Scientist: How can a nanobody grip a site where hydrophobic side chains lie among polar and charged groups, which need new partners once water is displaced? That is the problem posed by this mostly helical surface of a PIN domain-containing protein.

The target sequence is: MTNPAGEKPTLYIETTIPSYLAARPSRDLVIAGNQQITHEWWNEERERFQIYISQAVLLEAEAGDTKASLLRTNYLKDMQILPVTGEIETIAKEYISVLGIPDKSALDAVHLAYAVIYKLDYLLTWNCKHLAHGEIRKKLKKYNFSLGLETPEIVTPNELMRRD

The starting nanobody is: EVQLVESGGGLVQAGGSLRLSCAASGFILSDYLTTWYRQAPGKEREWVAAILRSGATAYADSVKGRFTISRDNSKNTVYLQMNSLKPEDTAVYYCNVLRRFESGGVTFYWGQGTQVTVSS

Co-folded model of the target and the binder:
Amino acid sequence: MTNPAGEKPTLYIETTIPSYLAARPSRDLVIAGNQQITHEWWNEERERFQIYISQAVLLEAEAGDTKASLLRTNYLKDMQILPVTGEIETIAKEYISVLGIPDKSALDAVHLAYAVIYKLDYLLTWNCKHLAHGEIRKKLKKYNFSLGLETPEIVTPNELMRRD
Amino acid sequence: EVQLVESGGGLVQAGGSLRLSCAASGFILSDYLTTWYRQAPGKEREWVAAILRSGATAYADSVKGRFTISRDNSKNTVYLQMNSLKPEDTAVYYCNVLRRFESGGVTFYWGQGTQVTVSS
Repeated sequence: MTNPAGEKPTLYIETTIPSYLAARPSRDLVIAGNQQITHEWWNEERERFQIYISQAVLLEAEAGDTKASLLRTNYLKDMQILPVTGEIETIAKEYISVLGIPDKSALDAVHLAYAVIYKLDYLLTWNCKHLAHGEIRKKLKKYNFSLGLETPEIVTPNELMRRD
Repeated sequence: EVQLVESGGGLVQAGGSLRLSCAASGFILSDYLTTWYRQAPGKEREWVAAILRSGATAYADSVKGRFTISRDNSKNTVYLQMNSLKPEDTAVYYCNVLRRFESGGVTFYWGQGTQVTVSS
């Protein structure tokens, strides 16, 4: 599947984005600042992109407390949902091994697989442990290159704010 | 053993209705998001509808207003009510569940599919 919107850059929203949007303000000043940036991006910038999610994002967003999950999933309503493919299921397992993602974080590999297999331009996330991390980006690019695959730009909201 | 079994497919004339069922065994459907997919011969599988744990629903644009997904927890079954059927709705319909285990591992479960044929 290629870029279905044609001219807009394509972007996969990973679950930490709706989590930051739905969360109460954090006492940690770095997290609170990132929550504010996430709201700014959501309100001012998201329309520049053709946005996609997956059933993995919905599954993760619905976890835990019912009130919190309703807030997270409400941000995601009406978004286009990418279908899972056998290629996604297969390459996600490869990513767990190749990238050193612990089994308890297997959904991180599934998010990567969606964005790679569907050839999206961006993966937007605050997951700086297993996604928006320099070592992960480097290993993923190397592995994907060996398979003839392109790699999305894995970015945080900070990196997609308009400079002007 | 985890199983998803679809039923309710068949032959129907355009404008008609069918109700598909996806019955689960080995786990509780209402604890997870359930998704209907469909695949016509020679075409890629496409996403059709989902029902979330909360009961919230989502639909592909091609079926909005014609299809309704619902869940009956007492029967551990998800339904897809398909109204105003068109020839382009002809496909094998699959239900799918993505389960997340306490260990963090994930597995996609698929049913065997049920054929829907809409004649003009």

Colleague: Nothing here is measured: the structures are predicted, and every judgment about binding is inferred from them. Numbering runs sequentially along each chain, not by an antibody scheme. Each step is compared with the parent sequence, meaning the best design so far.

Scientist: In the binder's CDR3, R100 rests against target L107. What does R100K do?

Colleague: The predicted effect is neutral, so arginine stays. Lysine only grazes target L59, K104 and L107, which suggests that arginine's closer packing contributes little.

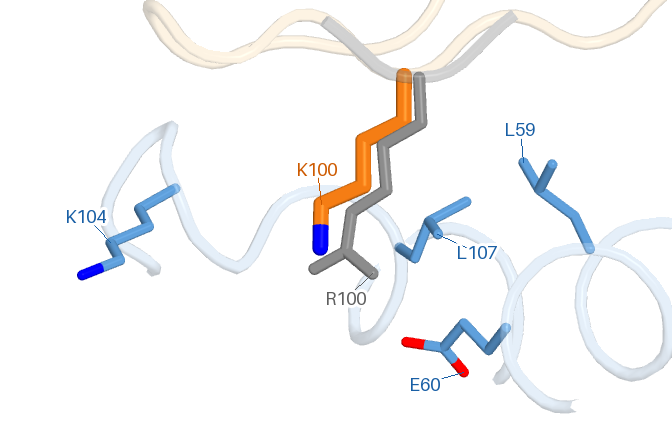
R100K near target L59, E60, K104 and L107, with the old side chain gray, the new one orange and target residues blue. The close-ups each come from a single predicted structure, whose polar contacts are dashed; the discussion ignores those that don't recur across predictions.

Scientist: Binder F108, also in CDR3, lies against target Q55, V84 and E89. What about F108D?

Colleague: It ranks far worse. No reliable pose emerges, so there are no new contacts to interpret. Plausibly, losing the ring and placing a negative charge near target E89 are both costly.

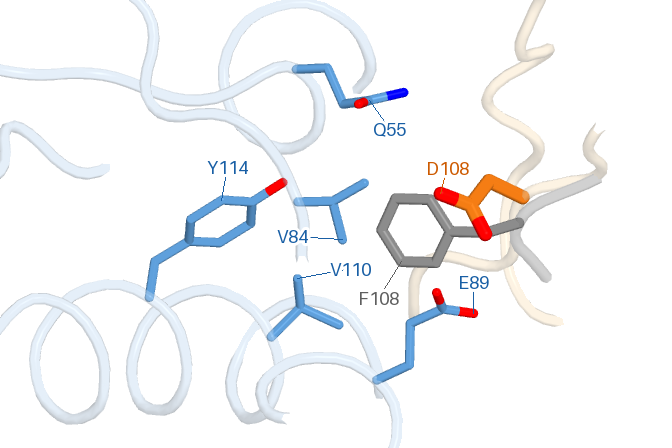
F108D laid onto the parent's pose, with target Q55, V84, E89, V110 and Y114.

Scientist: And if that same ring gives way to proline, F108P?

Colleague: The predicted effect is strongly negative. Proline touches target V84 and E89 but not Q55. Binder L33 picks up contact with Q55, while binder Y37 loses its hydrogen bond to the V84 backbone. Proline probably covers too little surface and may also constrain the loop.

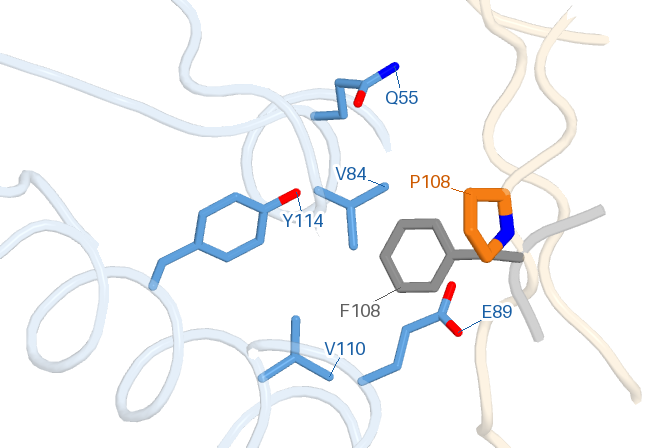
F108P beside target Q55, V84, E89, V110 and Y114.

Scientist: The binder's CDR3 residue L98 nestles among target Q55, A56 and L59. How does L98Y fare?

Colleague: This mutation ranks far worse, and the binder cannot be placed with confidence. Tyrosine may be too bulky for the space against that helix.

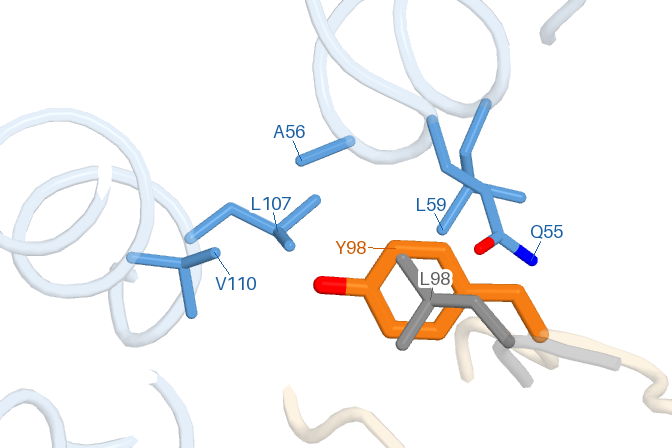
L98Y with target Q55, A56, L59, L107 and V110.

Scientist: Back at binder F108, over target Q55, V84 and E89, what happens with F108I?

Colleague: It ranks far worse than the parent sequence. Isoleucine contacts V84 and E89, and its backbone hydrogen-bonds to E89, but it misses Q55. Binder L33 and T35 now engage Q55, and binder K64 forms a salt bridge with target D78, while binder Y37 loses its packing against V84. Hydrophobicity alone seems insufficient: all three replacements point to a need for the ring's reach and flat shape.

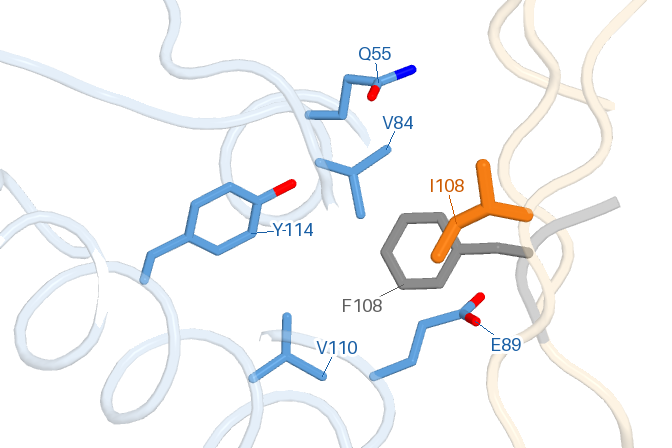
F108I beside target Q55, V84, E89, V110 and Y114.

Scientist: Binder A58, in CDR2, just brushes target I81. What comes of A58L?

Colleague: The predicted effect is positive, and A58L joins the parent sequence. The new leucine packs against target K77 and the target's own L58. It likely bridges a gap that alanine leaves open, burying more nonpolar surface.

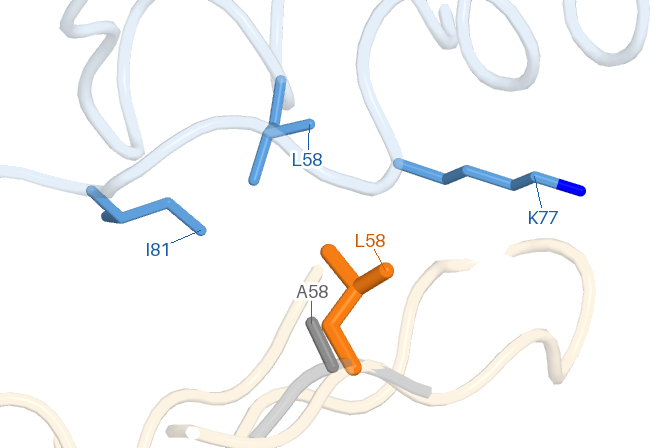
A58L with target L58, K77 and I81.

Scientist: G105 in the binder's CDR3 has only glancing contact with target D103 and A106. What about G105Y?

Colleague: The ranking is about the same, and glycine stays. Tyrosine merely skims D103, so the added ring apparently finds nothing to settle against.

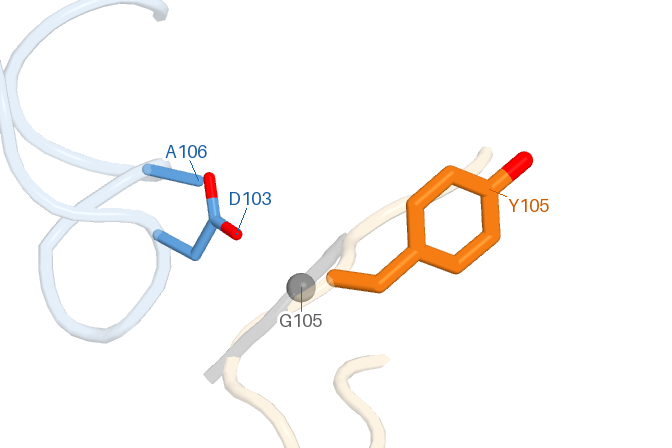
G105Y near target D103 and A106.

Scientist: Suppose binder L98, against target Q55, A56 and L59, becomes serine. How does L98S rank?

Colleague: Worse. Serine hydrogen-bonds to Q55 and still touches L59, but loses A56. Binder L33 trades target L58 for Q55, binder L52 leaves target E62, and binder R53 loses its bond to the target G64 backbone. A salt bridge from binder K64 to target D78 appears. Serine probably underfills the space, letting the interface shift.

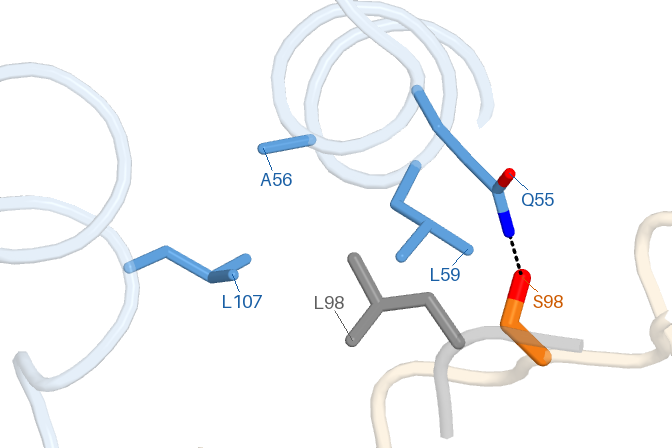
L98S among target Q55, A56, L59 and L107.

Scientist: And L98I, replacing that same leucine with its isomer?

Colleague: The predicted effect is negative. Isoleucine keeps target Q55 and L59 but misses A56. Binder Y37 gains packing against Q55, and binder L33 loses it against L59. Taken with tyrosine and serine, this suggests that the site selects leucine's shape as well as its size.

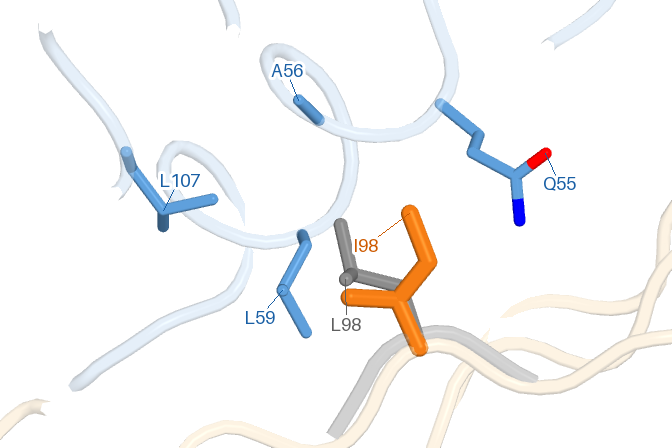
L98I among target Q55, A56, L59 and L107.

Scientist: In the parent sequence, CDR3's V106 sits against target A106 and L107. What does V106L do?

Colleague: That step ranks worse. Leucine touches the same two residues, so the contacts do not explain the drop.

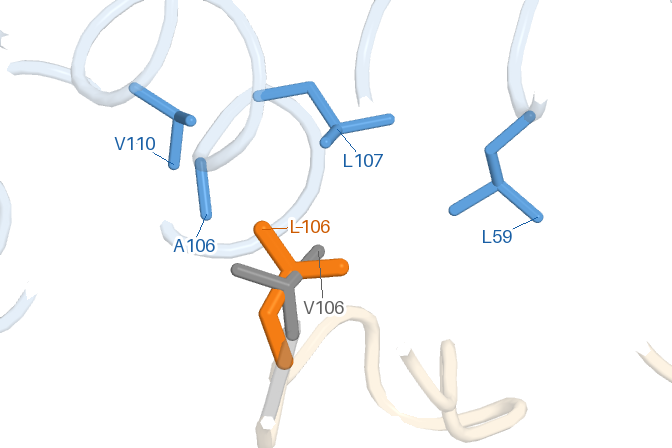
V106L with target L59, A106, L107 and V110.

Scientist: Binder N96, at the base of CDR3, hydrogen-bonds to target Q55. What follows from N96F?

Colleague: A large negative effect is predicted. The ring packs against target Q55 and V84, but Q55 loses its hydrogen bonds with binder positions 96 and 37, along with its contact with binder L98. Binder L33 and T35 gain contacts with Q55, and binder G105 makes a backbone bond with target D103. The likely cost is disrupting the polar partners around Q55, which these additions do not repay.

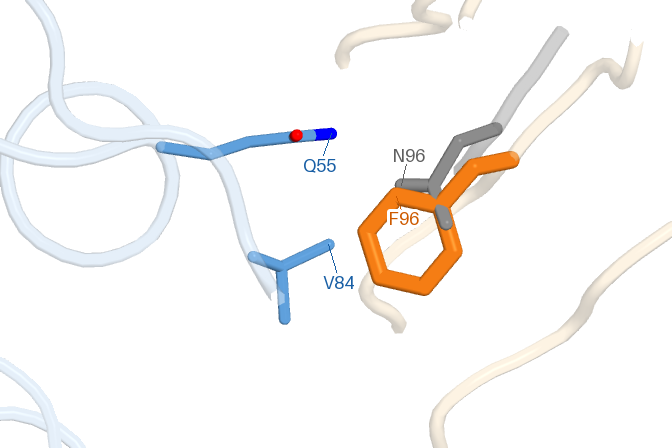
N96F beside target Q55 and V84.

Scientist: The binder's S103, in CDR3, lightly touches target D103 and K104. How about S103N?

Colleague: The predicted effect is neutral, and the mutation is not kept. Asparagine makes the same faint contacts, although binder V106 loses its packing against target A106. The position seems too peripheral to matter much.

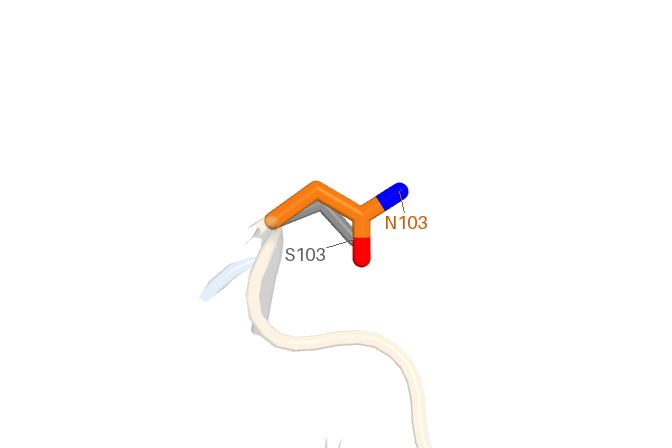
S103N, with no target residue close enough to be drawn.

Scientist: R53 in the binder's CDR2 lies against target E62, bonds to it through its own backbone, and also hydrogen-bonds to the backbones of target E62 and G64. What does R53H change?

Colleague: It ranks worse. Histidine keeps the packing and the bond from its own backbone, but loses both bonds to the target's backbone, presumably because it lacks arginine's reach. A backbone bond from binder G105 to target D103 appears elsewhere.

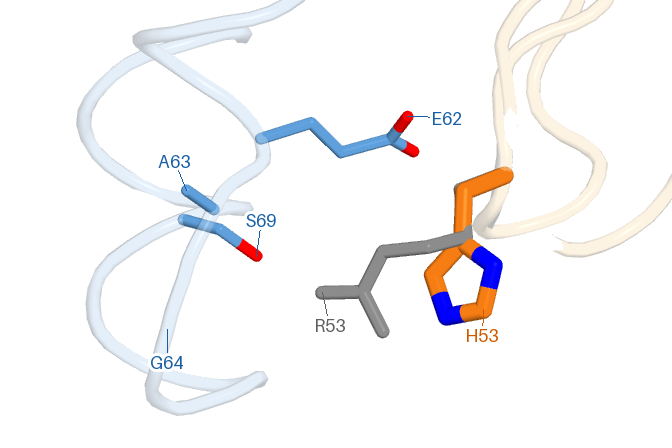
R53H near target E62, A63, G64 and S69.

Scientist: Binder L33, in CDR1, leans on target L58 and L59. What is the effect of L33Q?

Colleague: It ranks better and enters the parent sequence alongside A58L. Glutamine still packs against target L58, and it hydrogen-bonds to target E62 and to the backbones of target L58 and L59. Its methylene groups probably preserve some packing while its amide satisfies polar groups that leucine cannot.

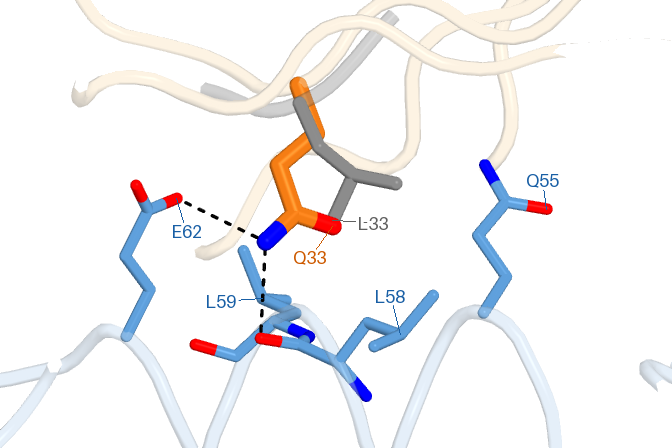
L33Q with target Q55, L58, L59 and E62.

Scientist: In this parent sequence, binder S103 still grazes target D103 and K104. What does S103N do here?

Colleague: The ranking is essentially unchanged, so serine stays. Asparagine again only brushes those residues, consistent with a position at the rim.

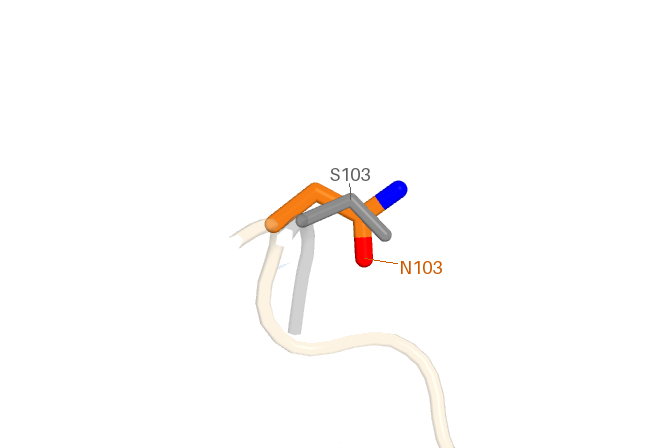
S103N in the parent carrying L33Q, with no target residue near enough to be shown.

Scientist: Which design comes out best overall?

Colleague: The one carrying L33Q and A58L. It ranks far better than the start, and its interface is predicted with confidence.

Its sequence is: EVQLVESGGGLVQAGGSLRLSCAASGFILSDYQTTWYRQAPGKEREWVAAILRSGATLYADSVKGRFTISRDNSKNTVYLQMNSLKPEDTAVYYCNVLRRFESGGVTFYWGQGTQVTVSS

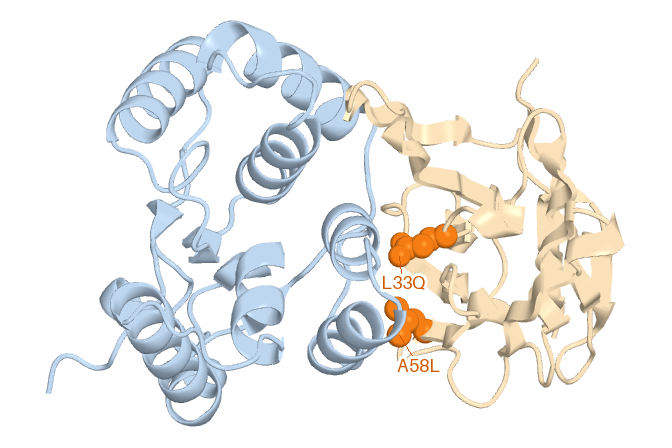
The whole final complex, with the target pale blue, the binder pale orange and the L33Q and A58L side chains as orange spheres.

Scientist: So what does this target want from a binder?

Colleague: The predictions favor closely fitted hydrophobic side chains around two polar anchors, target Q55 and E62. Binder N96 and Y37 hydrogen-bond to Q55, while binder Q33, R53 and S54 engage E62, with the long glutamine and arginine also reaching the target's backbone.

For packing, they favor the binder's phenylalanine at 108, leucine at 98, valine at 106 and a leucine at 58 that reaches target L58 and K77. Binder framework residues W47 and W110 cover target I81 and V84, though no mutation tests them.

They disfavor replacing the ring at binder position 108 with something smaller, resizing or reshaping 98, lengthening 106, shortening 53, or swapping the polar side chain at 96 for a bulky nonpolar one. The mutations tried at binder positions 100, 103 and 105 make little predicted difference.